A phenylalanine in a surface loop is the landmark of this binding site on a DUF192 domain-containing protein from Burkholderiales. Beside it lie strands carrying a glutamate, an arginine, a histidine and leucines, with other loops nearby. A 119-residue nanobody was altered against this site one variant at a time, each built on and compared with the best design so far, the running best. Every structure and outcome here was computed, and none was measured in an assay.

The target sequence, which may be one domain of the protein: MTYIKPMTHAYRPFARRTAVAWLAGLVLSLALPAGAQDRAQRLPAVELRAGFHLIRAKVARTPEQRAIGLMHRKELGANDGMLFVFEQPATQCFWMKNTLIPLSIAFLDDQGRVVNIADMQPQSLDSHCSARPVRFALEMNQGWFARRGIEPGFKLDGPPFAPAR

The starting nanobody: QVQLVESGGGLVQAGGSLRLSCAASGITFSIRPMGWYRQAPGKERELVAGISRSGRSTYYADSVKGRFTISRDNAKNTVYLQMNSLKPEDTAVYYCAALPSSLDFRTYWGQGTQVTVSS

This is the structural model for those sequences.
């Protein structure tokens, strides 16, 4: 069964209108047409900067794109990641269902400042949530932020975050 | 138009030294962090060293710490990479990058300069 990364209360793939985000993978369902989407998705990329480090982040904006995330990927380039973009700020929650590689997630405010970071284990159903409402979450290989001294309060730069001047 | 022009690459024996230069034009150099990256055949481009706009803060990849020194001269719009104790594994094309600033989120790249370290 190909799973979508469901989000709890604060995340809804189609409208953020319900507290039910597939109820932790109980979405049995309806993989019709079944099995068609067991491959990693392809998305446009944006370049972000964290100090001297450049990040090539795939952008997941639609509810479907966000729900699939990095599922089924067997590897991720050393500075490749995924930026999840939400239409409204909310407490965002992530898990690692169907995600095969260890990841770290940084929750970012509208200006690209790190709110909190969590390390996430492959295929774990544990929920990892933003400490306050956010519109952005960035997934990288596990430990990527820590090895570079990136902690809460650190500001990332990139087109999604900065207003014109 | 933005130009970054690297120079100083070449062939050198292991244990030798090279000094790379990157001259920038068409940007406001003094507000940009700068980086040196390298790419060996079949490998991803990697950050080697970085330097803040003022020059007071630097970064080095673990593989080059203690051997390479990044510096900049804002009056000349130039960033440098002094490479000492070179090893065959340092063989790559070296690229200068003008990193994003708050005023311009684009990264600008030079054309690259080949560094070859023979054993």

Residues are numbered sequentially along each chain, not by an antibody scheme. In the starting model, the target's Phe52 was surrounded by the binder's Pro33 from CDR1, Tyr59 from CDR2, Leu99 from CDR3 and Leu47 from the framework. The rest of CDR3 reached toward the target's Glu47, Arg49, Leu54 and the loop around Pro159. Tyr37 and Trp109 of the binder's framework also rested against Leu54.

The first variant was I51R, in CDR2, where the binder's Ile51 only grazed the target's Phe52. Predicted affinity was essentially unchanged, and the starting design remained the running best. The arginine grazed the ring just as lightly, while the binder's Pro100 picked up a contact with the target's Leu54. That so different a side chain made so little difference suggested that this position contributed little to the interface directly.

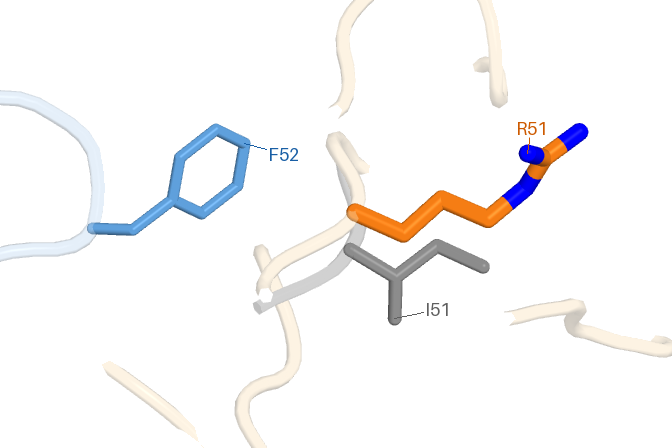
I51R beside the target's Phe52, with the old side chain in gray, the new one in orange and target residues in blue. Here and below, any dashes link polar atoms that lie close in one sampled model; a bond that most other predictions lack is treated as absent in the text.

L99R changed a CDR3 leucine that lay against the target's Phe52 and Leu54. The substitution was predicted to destabilize the complex severely and was dropped. No reliable binding pose emerged, so there were no new contacts to inspect. A charged side chain was probably a poor match for those hydrophobic neighbors, and the target's nearby Arg49 may have added repulsion.

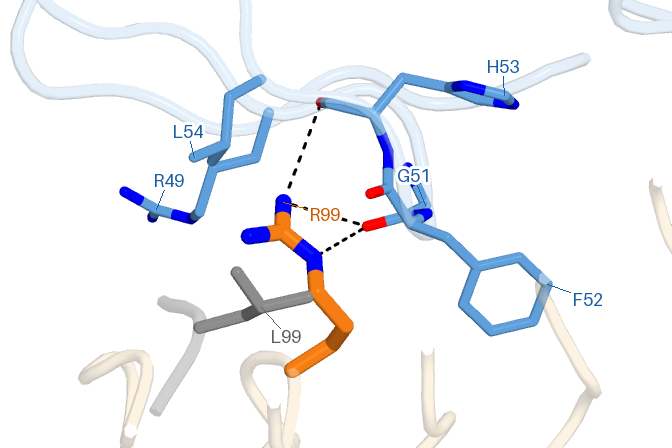
L99R with the target's Arg49, Phe52, His53 and Leu54.

I51S put a small polar residue in place of the isoleucine at the fringe of the target's Phe52. It was expected to leave affinity about where it was, and it was not kept. Serine made the same faint contact, and the binder's Leu99 gained one with the target's Arg49. In a typical nanobody fold, this side chain points into the domain's own core, which might explain why the interface hardly noticed.

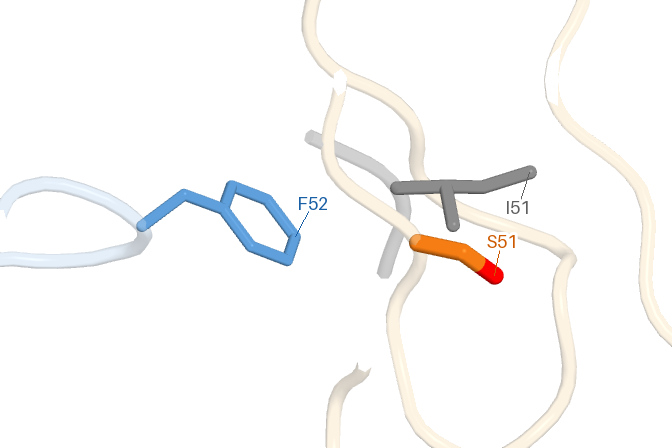
I51S next to the target's Phe52.

G50D+P100A altered two loops at once. The binder's Gly50, in CDR2, had just brushed the target's Phe52, while Pro100, in CDR3, lay against the target's Arg49 and hydrogen-bonded to it through the backbone. The pair was expected to reduce affinity sharply and was discarded. The variant could not be placed on the target with confidence. Aspartate may have forced a charge against the aromatic ring, or losing the rigid proline may have loosened CDR3, but the two effects could not be separated.

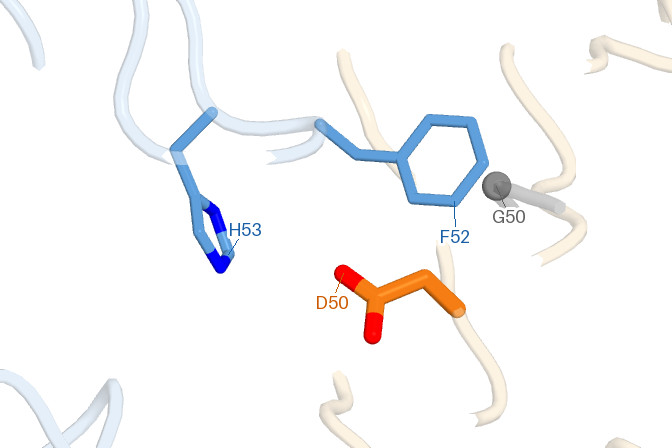
G50D, from G50D+P100A, near the target's Phe52 and His53.

G50Q came next, on its own, giving a long neutral side chain to the glycine that skimmed the target's Phe52. A large destabilization of the complex was predicted, and the running best stood. Again there was no trustworthy pose. Since glutamine carries no charge, its length or its polar tip seemed the likelier trouble so close to the ring.

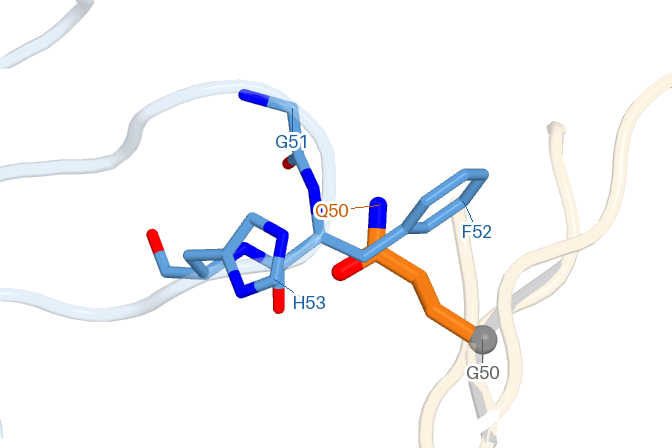
G50Q overlaid on the earlier design's pose, with the target's Gly51, Phe52 and His53.

With L99V, the binder's leucine against the target's Phe52 and Leu54 became a shorter hydrophobic residue. This was expected to reduce affinity, so the leucine stayed. Valine still touched Phe52 and also met the target's Arg49, but it no longer reached Leu54. Taken with the arginine result, this suggested that the position needed both a nonpolar side chain and enough reach to span Phe52 and Leu54.

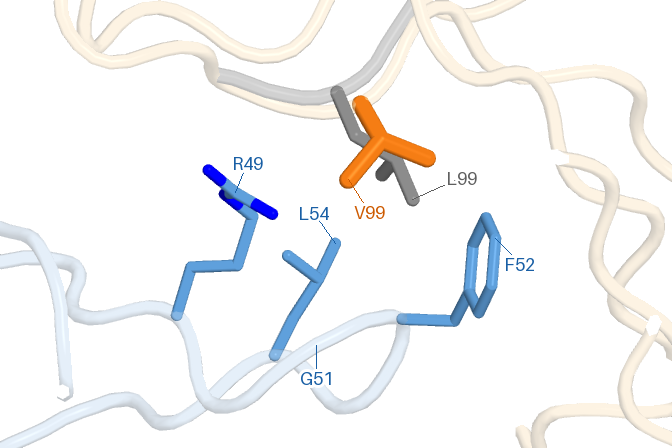
L99V among the target's Arg49, Phe52 and Leu54.

G50L placed a branched hydrocarbon where the binder's glycine had made only glancing contact with the target's Phe52. The complex was predicted to be greatly destabilized, and the substitution was set aside. No dependable pose was found. Leucine is normally a good partner for an aromatic ring, so size now looked like the problem it shared with glutamine: there was probably too little room for either.

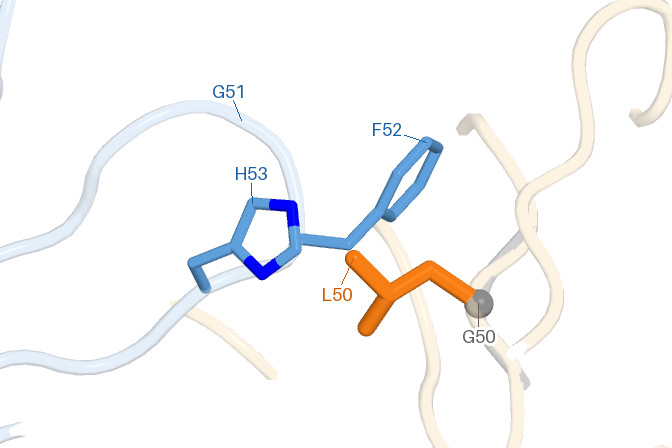
G50L superimposed on the earlier design's pose, beside the target's Gly51, Phe52 and His53.

F105W enlarged a CDR3 aromatic residue that rested on the target's Gly158 and Pro159. It was predicted to stabilize the complex, and the variant became the running best. Tryptophan kept those contacts and extended to the target's Asp157. Elsewhere, the binder's Leu99 gained contact with the target's Arg49, and Pro100 traded its packing on Arg49 for packing on Leu54. Glycine and proline offer a fairly flat surface to an aromatic ring, and the broader indole probably covered more of it.

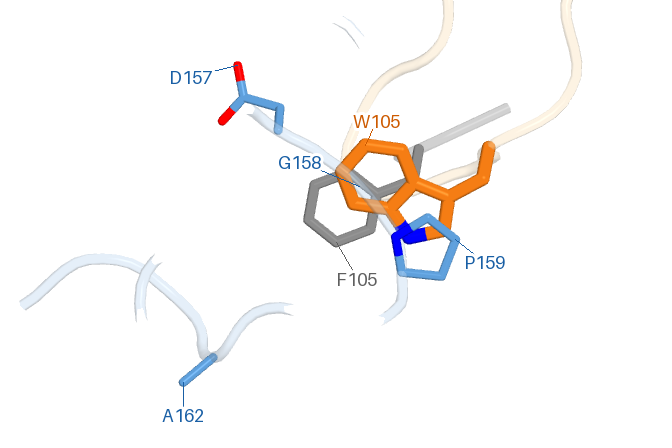
F105W against the target's Asp157, Gly158 and Pro159.

R53S+W105F replaced the binder's Arg53, a CDR2 residue with no consistent target contact, and reverted the tryptophan lying across the target's Asp157, Gly158 and Pro159. The combination was expected to reduce affinity and was not adopted. Ser53 found no steady partner either. Phenylalanine lost the contact with Asp157, while the binder's Pro100 regained its packing on the target's Arg49. The smaller ring was the likelier cause, given that F105W had already been tested alone.

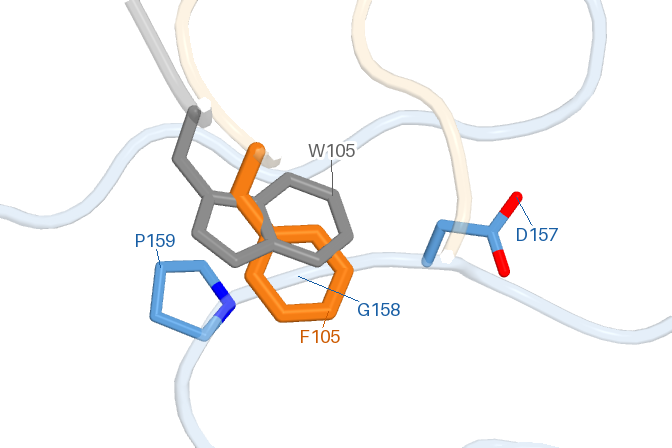
W105F, from R53S+W105F, with the target's Asp157, Gly158 and Pro159.

Farther along CDR3, T107I replaced a threonine that hydrogen-bonded to the target's Glu47 and lay against its Leu54. The prediction was a less stable complex, so threonine was retained. Isoleucine touched both residues but could not make the hydrogen bond, and the binder's Pro100 lost contact with Leu54. Threonine seemed to suit this mixed spot, offering a hydroxyl for the carboxylate and a methyl group for the leucine.

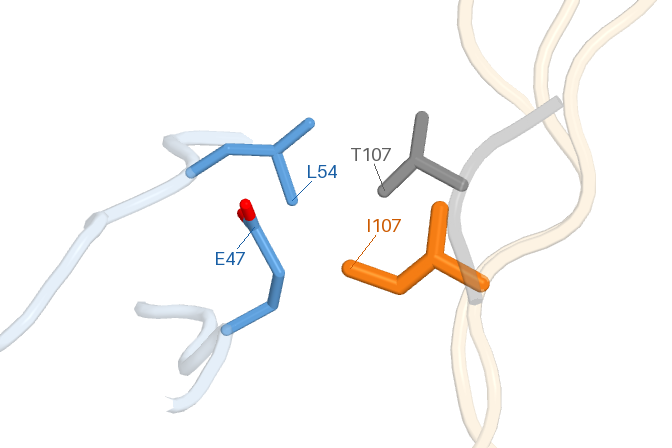
T107I alongside the target's Glu47 and Leu54.

S52N lengthened the binder's Ser52, a CDR2 residue in marginal contact with the target's Phe52. No appreciable change in affinity was expected, and the running best kept its serine. Asparagine did settle more fully against the ring. Perhaps the cost of partly burying a polar amide offset that gain, though the contacts alone did not explain the result.

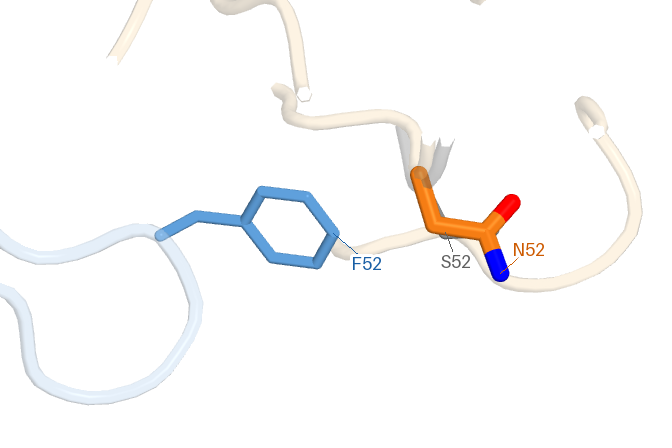
S52N beside the target's Phe52.

I51L exchanged the binder's isoleucine, still at the edge of the target's Phe52, for its isomer. Predicted stability held about level, and the substitution was not carried forward. Leucine touched the ring no more than isoleucine had. Charged, small polar and hydrophobic replacements had now all behaved alike here, consistent with a side chain that did little for recognition.

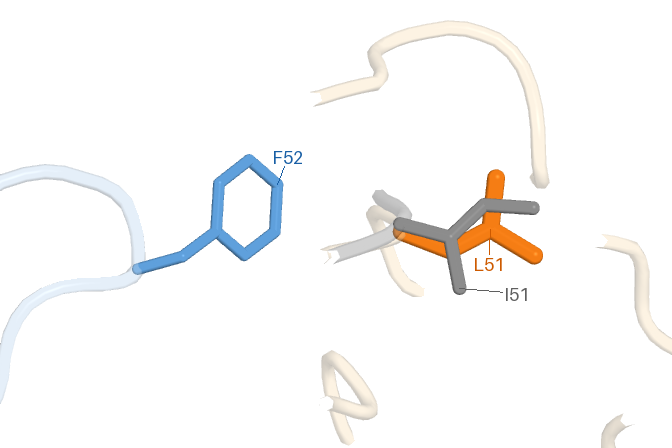
I51L near the target's Phe52.

I51Y+Y59L changed that same peripheral isoleucine along with the binder's Tyr59, which lay against the target's Phe52 and His53. Together they were predicted to destabilize the complex heavily, and both were dropped. The variant had no convincing pose. The earlier tolerance at position 51 cast suspicion on the loss of Tyr59, whose ring was a natural partner for those aromatic residues. However, a bulky tyrosine at 51 might itself have distorted CDR2, and neither substitution was tested alone.

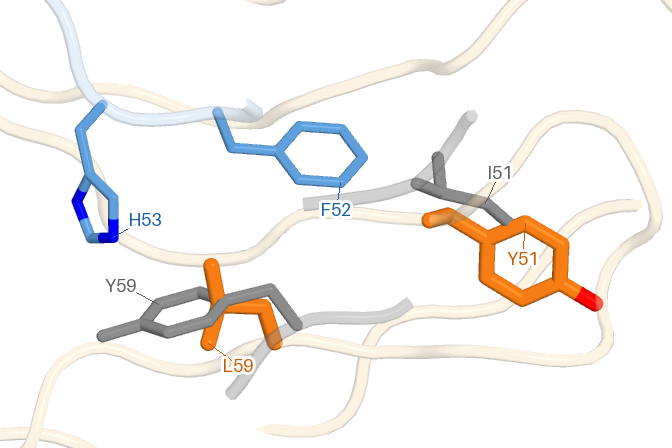
I51Y+Y59L with the target's Phe52 and His53.

P33D+R53S replaced the CDR1 proline that packed against the target's Phe52, together with the binder's Arg53, which had no lasting contact. This pair was expected to enhance affinity, and both substitutions entered the running best. Asp33 kept the contact with Phe52 and added packing and a salt bridge with the target's Arg49. The binder's Pro100 and Trp105 also gained packing on Arg49, and Trp105 formed a hydrogen bond to the backbone of the target's Glu47. The salt bridge was an appealing explanation, since Ser53 still had no steady partner. Yet removing a positive charge from the binder could also have helped, so the credit belonged to the pair.

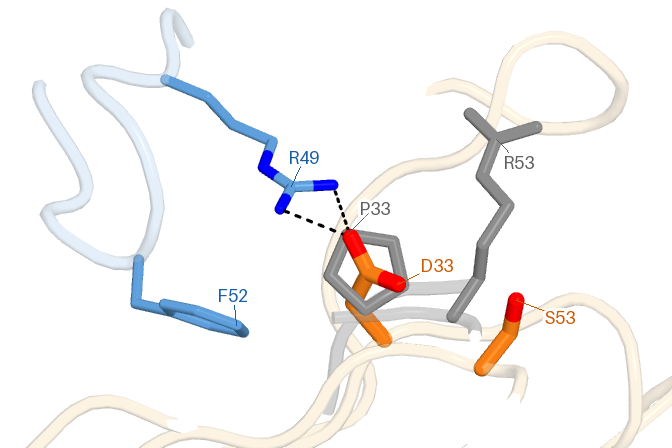
P33D+R53S with the target's Arg49 and Phe52.

G50A added a single methyl group to the binder's glycine, which still barely met the target's Phe52. The substitution was predicted to stabilize the complex and was carried forward. Alanine packed against the ring, as the binder's Ser52 now did too, and Trp105 reached the target's Leu48. In exchange, the binder's Tyr37 lost its hydrogen bond to the Phe52 backbone, and both Tyr37 and Trp109 left the target's Leu54. A methyl apparently filled a gap too small for glutamine or leucine, and the resulting fit seemed to outweigh the lost framework contacts.

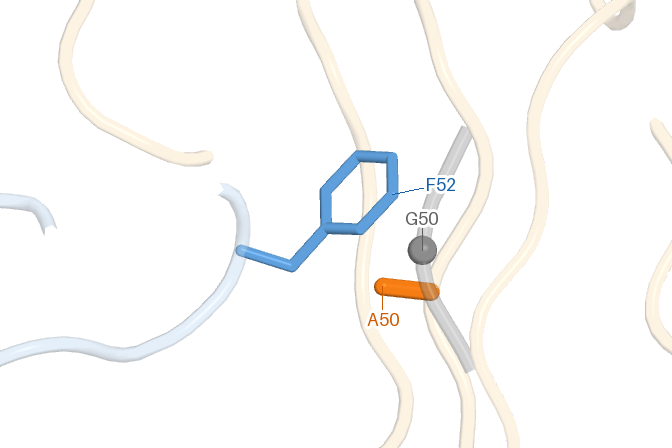
G50A against the target's Phe52.

D33P+W105F restored two starting residues. The binder's Asp33 had been touching the target's Phe52 and salt-bridging to Arg49. Trp105 had been hydrogen-bonded to the target's Glu47 backbone and packed against Leu48, Arg49 and the stretch from Asp157 to Pro159. A steep fall in affinity was expected, and the running best was left intact. Proline touched only Phe52, and phenylalanine only Gly158 and Pro159. Both had lost hold of Arg49, which probably mattered, although the damage could not be divided between them.

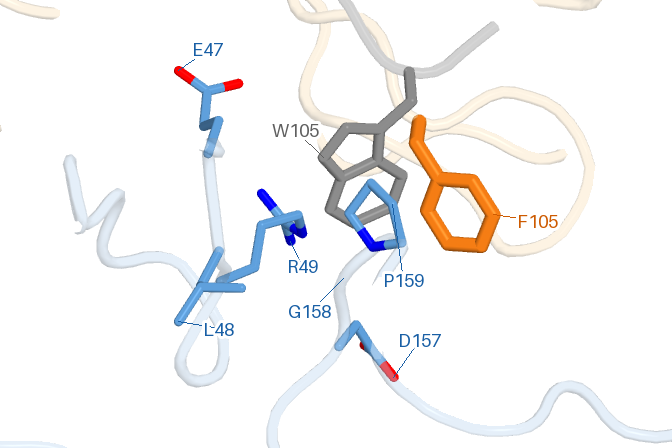
W105F, from D33P+W105F, with the target's Glu47, Leu48, Arg49 and Asp157 to Pro159.

The best design overall was therefore P33D+G50A+R53S+F105W. It was predicted to form a far more stable complex than the starting nanobody, with a confidently modelled interface.

Its sequence: QVQLVESGGGLVQAGGSLRLSCAASGITFSIRDMGWYRQAPGKERELVAAISSSGRSTYYADSVKGRFTISRDNAKNTVYLQMNSLKPEDTAVYYCAALPSSLDWRTYWGQGTQVTVSS

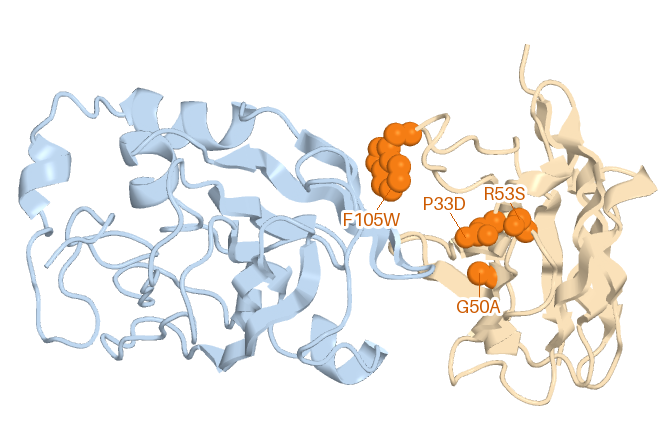
The whole final complex, with the target in pale blue, the binder in pale orange and the side chains that differ from the start as orange spheres.

For this target, the predictions favored a close, largely nonpolar enclosure around its Phe52. On the binder, that meant alanine at position 50 and a leucine at 99 long enough to reach the target's Leu54, supported by Tyr59 and Leu47 against Phe52 and His53. They also favored tryptophan at binder position 105, spanning the Asp157 to Pro159 loop and the strand from Glu47 to Arg49, and threonine at 107 to hydrogen-bond with the target's Glu47. The target's Arg49 was met by the backbone of Pro100 and by an aspartate at 33, whose predicted benefit was seen only together with serine at 53.

The models argued against side chains much larger than alanine at binder position 50, a positive charge or a shorter side chain at 99, a smaller ring at 105 and loss of the hydroxyl at 107. Pro100 and Tyr59 looked safest left alone, though each was changed only as part of a pair, and the single substitutions tried at binder positions 51 and 52 offered no predicted gain.